# A nanobody against the DUF1311 domain-containing protein of Phyllobacterium salinisoli

The nanobody covers a mostly helical surface of this DUF1311 domain-containing protein. The site includes a hydrophobic patch of methionine and leucine, a loop bearing asparagines, and a basic stretch of helix.

Target sequence: MMRNATVAGLLFLGVMPALAETNNFDCNNALTQAEMDSCASQAYEAADAELNKVYKQVVAAMQAKDKAGPQANGDSGSALEALRQAQRAWISYRDRQCELAGLEARGGTMEPMLVSSCLARLTRSRTKQLKQILLSSER

Starting nanobody: EVQLVESGGGQVETGGSLRLSCQASGSTSDIEFMAWFRQRPGKEREFVATIMIGSGGATYGSSVKGRFTISRDNAKSTVYLQMNSLKPEDTAVYYCYADLEDDVSWGQGTQVTVSS

The two are predicted to dock like this:
């Protein structure tokens, strides 16, 4: 149900990850803007992969919660639906906020670096929030 | 969290030089890269230079390339901007920027004024 199926880590994880995963480029040695852009993109791709892994765990936890709970007021209390709506809203927020961050270097070759760094940062933060939901569900 | 303190701004004649410093404090080991931006009067903030803290790789905006040099001293958690061959159009407030794993930080800015 992820509305943004074009999020790079979800649908394009398939056969050709070569530019992102198989590149032996050592980011401790990034010297050019193109290398710096690539490293920021790799950081985002890694953060996105971790988010998707954790999100699947939260989906399963919310499905279990919905099956175990009584239906007090119709479907307005569905934990899974609330999670899906929150994630969709968060994706829209992330993408717009990071467009804004990139505008500090508008039109230049540094712009993709700022966008990708922001995407990685917000994605890591969202993953921490989702992990807290899992911890609360285990208590 | 990282705090940034700029220094070294001031007034200089056309053709002169200034060296800006930006000292970072706090969780400085989390910094991935640092940069200088500037805001000229009546203009939007624009990119000046960036440096990767780990590698020392540096890039520059087209209007300053060849005249400005960004450098780092990781032991002091400090980044420098050496500005040579200054022009009146370099007059601006210069801001230090740090990009971390979990946050970004901006300094409060230092004024550079290049007189004709």
């Amino acid at each position: 149900m992820m509305r943004n199926a074009t999020v790079a880590g979800l649908l394009f994880l398939g056969v050709m990850p070569a530019l992102a995963e198989t590149n032996n480029f050592d980011c401790n040695n990034a010297l050019t803007q193109a290398e710096m852009d690539s490293c920021a993109s790799q950081a985002y791709e890694a953060a996105d992969a971790e988010l998707n892994k954790v999100y699947k765990q939260v989906v399963a936890a919310m499905q279990a919660k919905d099956k175990a709970g009584p239906q007090a007021n119709g479907d307005s209390g569905s934990a899974l639906e609330a999670l899906r709506q929150a994630q969709r809203a968060w994706i829209s927020y992330r993408d717009r906020q990071c467009e804004l961050a990139g505008l500090e270097a508008r039109g230049g070759t540094m712009e993709p670096m700022l966008v990708s760094s922001c995407l990685a940062r917000l994605t890591r933060s969202r993953t921490k929030q989702l992990k807290q939901i899992l911890l609360s569900s285990e208590r | 969290e990282v705090q940034l303190v700029e220094s070294g701004g001031g007034q200089v004649e056309t053709g002169g030089s200034l060296r800006l410093s930006c000292q970072a404090s706090g969780s400085t080991s989390d910094i991935e890269f640092m940069a200088w931006f500037r805001q000229r009067p009546g203009k939007e903030r624009e990119f000046v230079a960036t440096i990767m803290i780990g590698s020392g790789g540096a890039t520059y905006g087209s209007s300053v390339k060849g005249r400005f040099t960004i450098s780092r001293d990781n032991a002091k958690s400090t980044v420098y901007l050496q500005m040579n061959s200054l022009k009146p159009e370099d007059t601006a407030v210069y801001y230090c920027y740090a990009d971390l794993e979990d946050d970004v930080s901006w300094g409060q800015g230092t004024q550079v004024t290049v007189s004709s």

Numbering runs sequentially along each chain and follows no antibody scheme. All structures and effects on binding come from computation, with no laboratory measurement behind them. Each step mutates the parent, meaning the best design so far, and is compared with it.

## CDR2 and CDR3 across the site

Step 1 is S55I/D99N. In the binder's CDR2, Ser55 rests on target Asn29 and hydrogen-bonds to the Ala30 backbone. In CDR3, Asp99 hydrogen-bonds to target Ser117 and forms a salt bridge with Arg121. Predicted binding is reduced. Ile55 only grazes the target loop and Asn99 holds just a hydrogen bond to Arg121, although binder Glu32 gains a salt bridge with target Arg124. Lost polar contacts at either position could be responsible.

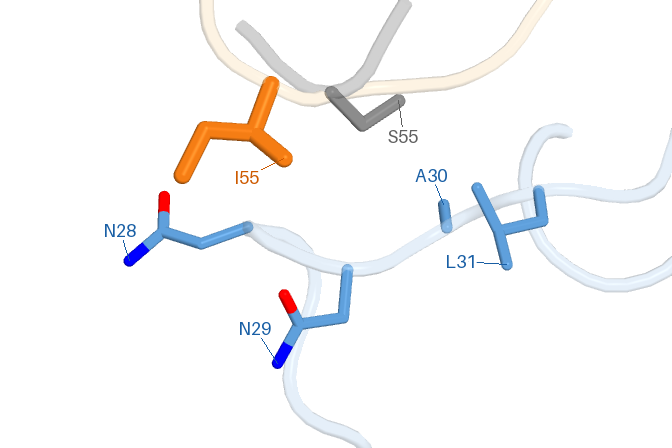
S55I, with the old side chain in gray, the new one in orange, and target Asn28, Asn29, Ala30 and Leu31 in blue. Dashes in these pictures mark polar contacts in a single prediction; a bond that most other predictions lack is treated as absent in the text.

Step 2, T59F, replaces a CDR2 threonine that lies against target Gln33 and Met36 and hydrogen-bonds to the former. The variant ranks better and becomes the parent. Phe59 gives up the hydrogen bond but keeps both neighbors and reaches target Met110 and Met113, while binder Phe33 picks up target Ser117. Flexible methionines fit well around aromatic rings, which probably explains the gain.

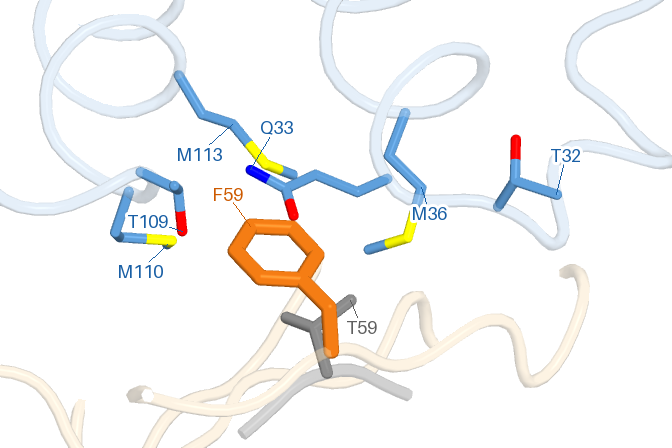
T59F among target Gln33, Met36, Met110 and Met113.

In step 3, T50F/E101D, binder Thr50 starts against target Met110, while Glu101 lies along target Arg124 with a salt bridge and a backbone hydrogen bond. Predicted binding is much weaker. Phe50 adds target Met36 and Met113, but Asp101 hardly reaches the arginines, and binder Asp102 loses its salt bridge with target Lys128. The shorter acid may loosen CDR3, or the ring may crowd the patch.

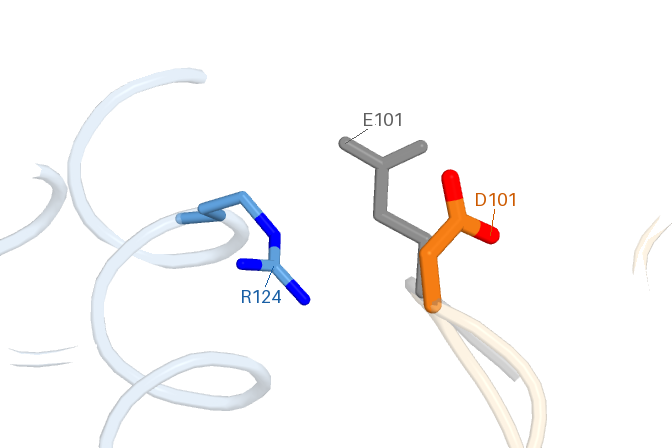
E101D beside target Arg124.

Step 4, G57A, adds a methyl group to a CDR2 glycine that only brushes target Ala30, Leu31 and Met36. It ranks far worse. Ala57 meets target Leu31, but binder Phe33 loses target Ser117 and Phe59 loses target Met113. Even this small addition seems to shift how the nanobody sits.

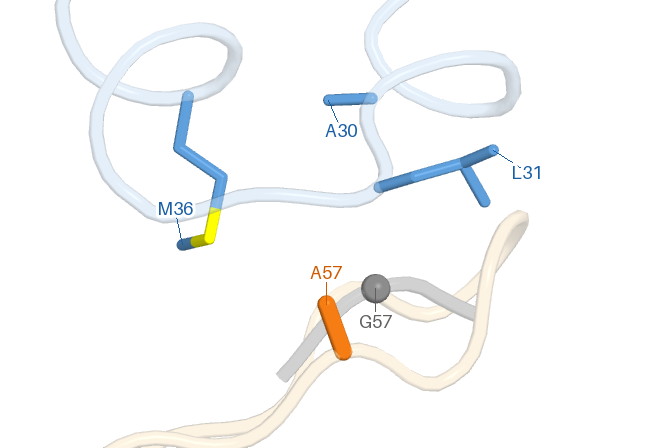
G57A near target Ala30, Leu31 and Met36.

Step 5 pairs conservative mutations, M52I/D102E. Binder Met52 touches target Met36, and Asp102 forms a salt bridge with target Lys128. The pair is predicted to be very damaging. Both interactions survive, and binder Ser55 gains a backbone hydrogen bond with target Asn28, but Phe33 and Phe59 again lose target Ser117 and Met113, respectively. Branched isoleucine may disturb nearby packing, though neither mutation is tested alone.

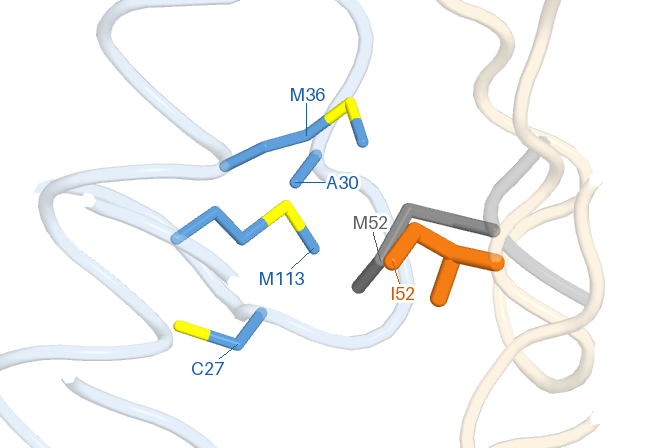
M52I with target Cys27, Ala30, Met36 and Met113.

## The target loop and the neighboring methionines

Step 6, G57Y, puts a phenol ring where the binder's glycine skims target Ala30, Leu31 and Met36. Predicted binding is greatly reduced. The complex cannot be modelled reliably, so there are no new contacts to read. Together with the alanine result, this suggests a lack of room.

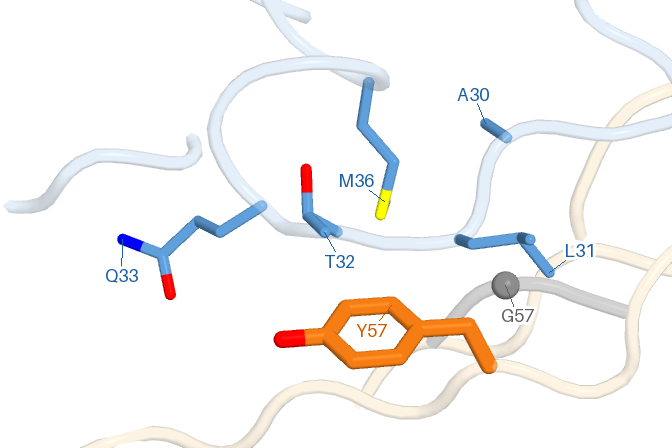
G57Y with target Ala30, Leu31, Thr32, Gln33 and Met36.

Step 7 tries a smaller, more polar ring at the same lightly touching glycine, G57H. This ranks far worse, with no dependable placement on the target. Besides saving space, glycine may allow a backbone conformation that other residues resist.

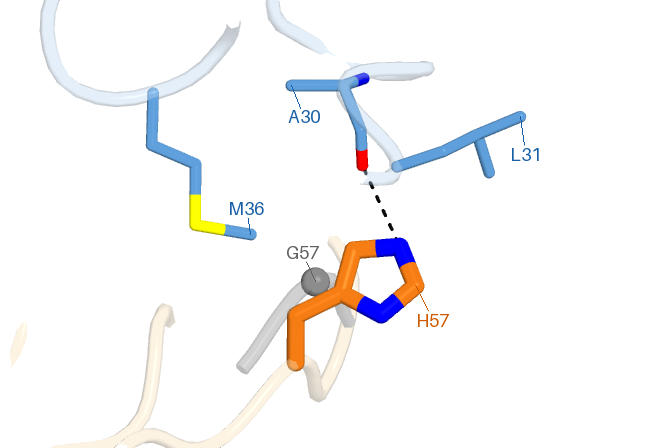
G57H beside target Ala30, Leu31 and Met36.

Step 8 is F33W/T50R. The binder's Phe33, in CDR1, covers target Met110, Met113, Leu114 and Ser117, and Thr50 also touches Met110. Predicted binding is much weaker, and the pose is uncertain. Burying a charged arginine among methionines is a plausible cost, but the larger tryptophan may contribute.

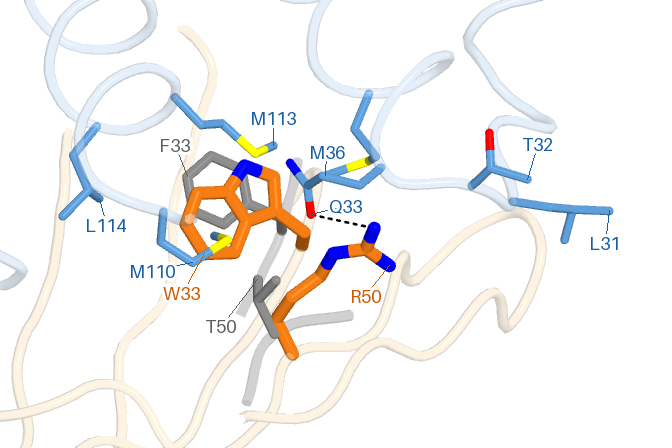
F33W/T50R with target residues including Met36, Met110, Met113 and Leu114.

Step 9, S55A, removes the hydroxyl from a serine that sits against target Asn29 and Ala30 and hydrogen-bonds to the latter's backbone. The mutation is predicted to be damaging. Ala55 keeps the packing without the hydrogen bond, which points to the hydroxyl as the useful part.

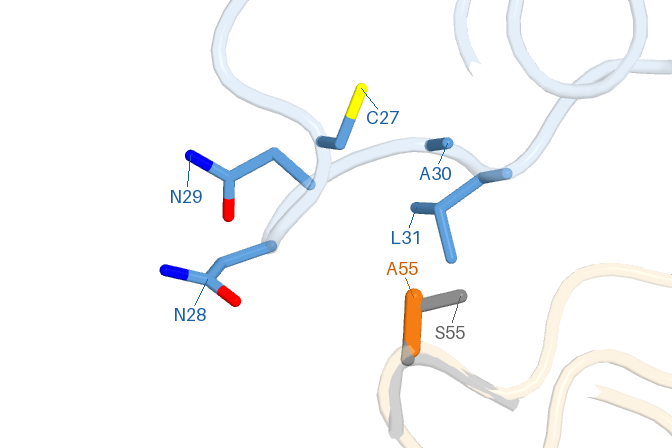
S55A along the target loop from Cys27 to Leu31.

In step 10, S55N offers an amide in place of the hydroxyl that bonds to target Ala30. The variant ranks far worse and yields no reliable complex. Asparagine can donate a hydrogen bond too, but is probably too long to reproduce the serine's geometry.

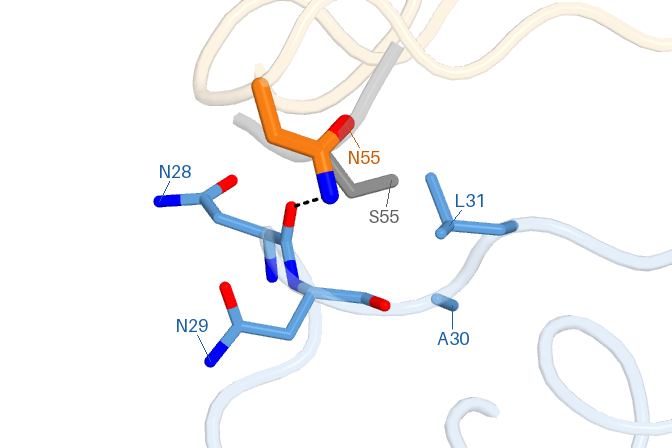
S55N near target Asn28, Asn29, Ala30 and Leu31.

Step 11 makes F33W alone, enlarging the ring that covers target Met110, Met113, Leu114 and Ser117. Predicted binding is reduced. Trp33 retains the hydrophobic partners but loses Ser117, suggesting a site sized for phenylalanine. The drop is smaller than in step 8, so Arg50 probably adds a penalty there.

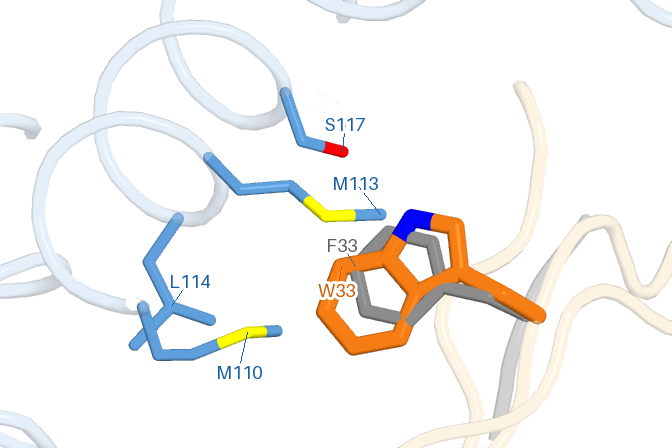
F33W against target Met110, Met113, Leu114 and Ser117.

Step 12, T50I/G57L, places aliphatic side chains where binder Thr50 meets target Met110 and Gly57 brushes target Ala30, Leu31 and Met36. It ranks far worse, and the model settles on no trustworthy pose. The other glycine replacements make Leu57 the likelier cause, leaving the effect of Ile50 unknown.

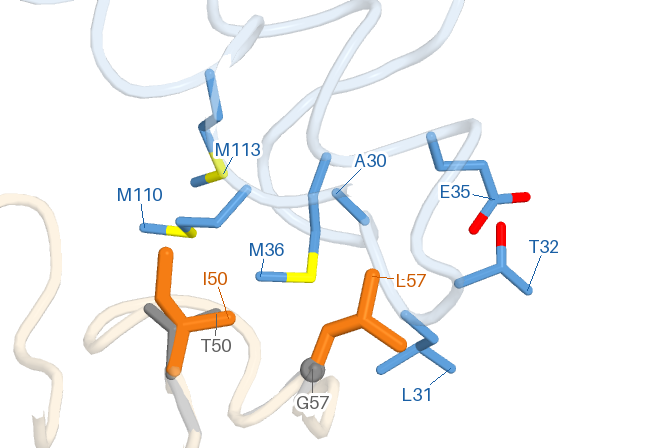
T50I/G57L laid onto the parent's pose, with target residues including Ala30, Leu31, Met36, Met110 and Met113.

## The hydrophobic patch and the basic helix

Step 13 is M52F/E101R. Binder Met52 contacts target Met36, while Glu101 holds target Arg124 through packing, a salt bridge and a backbone hydrogen bond. Predicted binding is improved, and both mutations are carried forward. Phe52 spans target Ala30, Met36, Cys39 and Met113. Arg101 keeps the packing and backbone bond, but sets a positive charge beside Arg124. Fuller hydrophobic contact plausibly outweighs that repulsion, although the mutations' separate effects are unknown.

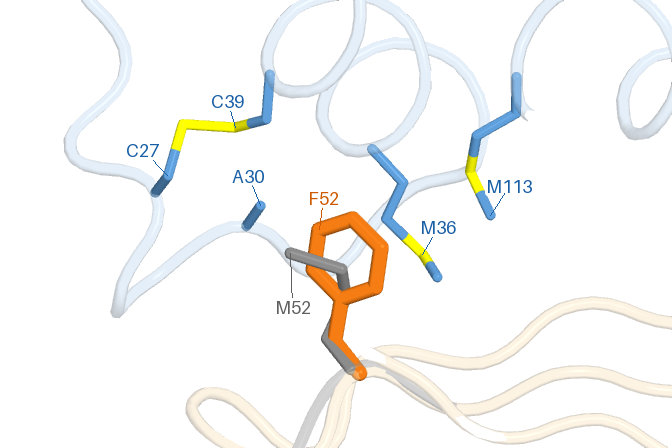
M52F among target Cys27, Ala30, Met36, Cys39 and Met113.

Step 14, G54K/D102Y, changes residues with only glancing contact in this parent: Gly54 with target Asn28, and Asp102 with target Arg121 and Arg124. The pair is predicted to be advantageous and joins the parent. Lys54 still hardly meets Asn28, whereas Tyr102 lies against target Arg124 and Lys128. Aromatic rings suit long cationic side chains, so the tyrosine may supply the gain, but a contribution from Lys54 cannot be excluded.

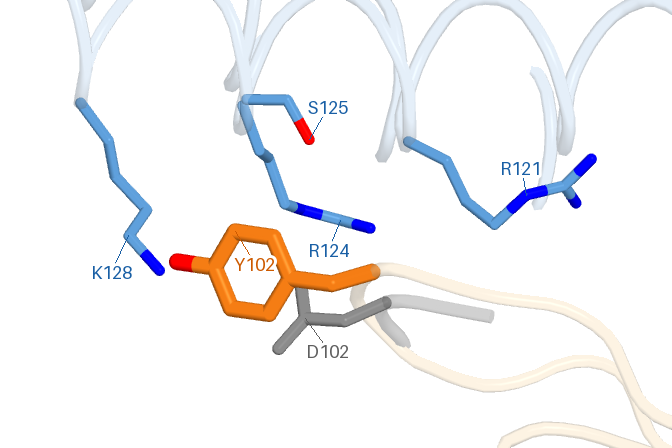
D102Y with target Arg121, Arg124, Ser125 and Lys128.

## CDR1 and CDR2 over the loop and patch

In step 15, F52Y/G57D, a hydroxyl is added to the ring touching target Ala30, Met36, Cys39 and Met113, and an acid replaces the glycine beside target Leu31. Predicted binding is much weaker. Tyr52 keeps only Met36, Asp57 merely skirts the loop, and binder Phe33 loses target Met110, Leu114 and Ser117. Replacing the glycine may be enough to explain this, though burying a hydroxyl could add to the cost.

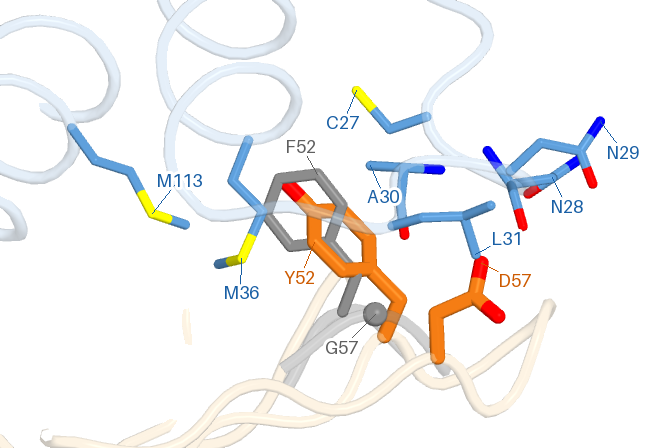
F52Y/G57D with target Cys27 to Leu31, Met36 and Met113.

Step 16, S55F, puts an aromatic ring in place of the serine that rests on target Asn29 and Ala30 and bonds to the backbone there. It ranks far worse. Phe55 touches target Asn28 instead and makes no hydrogen bond. As with the other replacements here, the loop appears to favor a small hydroxyl-bearing residue.

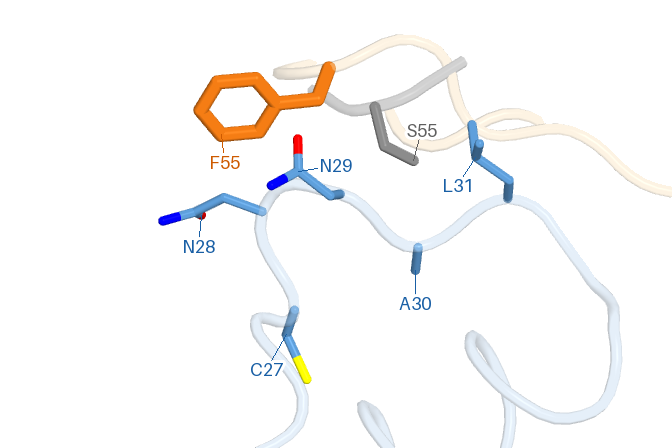
S55F along the target loop from Cys27 to Leu31.

Step 17 is F33Q/F59Y. Binder Phe33 covers target Met110, Met113, Leu114 and Ser117, and Phe59 contacts target Gln33, Met36, Met110 and Met113. Predicted binding is reduced. The binder's new glutamine makes only faint contact, and Tyr59 loses Met113. Added polarity probably suits this patch poorly, but the loss cannot be assigned to either mutation alone.

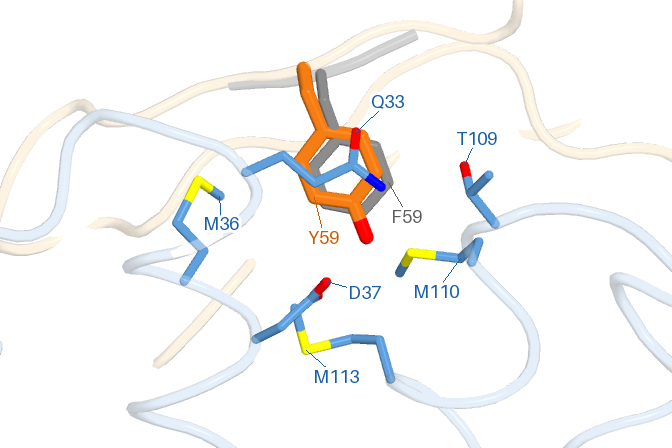
F59Y with target residues including Gln33, Met36, Met110 and Met113.

## The whole interface

The best design is the parent from step 14, carrying M52F/G54K/T59F/E101R/D102Y. It ranks far better than the starting nanobody, and its interface is modelled with confidence.

Final sequence: EVQLVESGGGQVETGGSLRLSCQASGSTSDIEFMAWFRQRPGKEREFVATIFIKSGGAFYGSSVKGRFTISRDNAKSTVYLQMNSLKPEDTAVYYCYADLRYDVSWGQGTQVTVSS

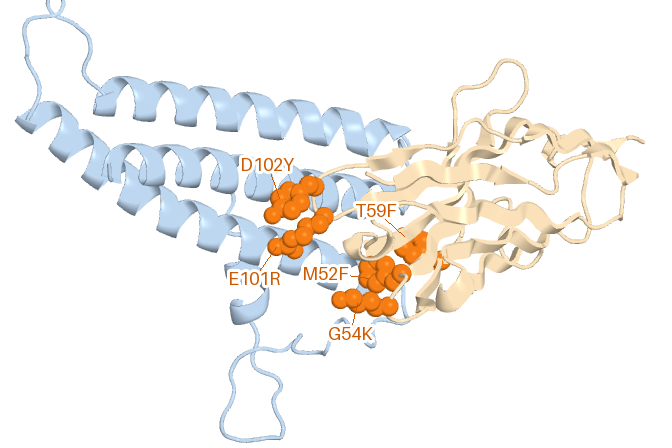
The final complex, with the target in pale blue, the binder in pale orange, and side chains that differ from the start as orange spheres.

The predictions favor phenylalanines at binder positions 33, 52 and 59, covering target Met36, Met110, Met113 and Leu114. Beside the target loop they favor small residues: Ser55 for its hydrogen bond to the Ala30 backbone, and Gly57 with no side chain at all.

Along the basic helix, the favored design pairs binder Asp99 with target Ser117 and Arg121, bonds the backbone of position 101 to target Arg124, and lays Tyr102 against target Arg124 and Lys128. The framework adds contacts that no step tests, including salt bridges from binder Glu44 and Arg45 to target Arg106 and Glu104, respectively.

The predictions argue against replacing the binder's Ser55 or Gly57, or enlarging Phe33 to tryptophan. Less directly, because the evidence comes from paired mutations, they disfavor bulk or charge at position 50, loss of the acid at 99, and more polar substitutes for the phenylalanines on the methionine patch.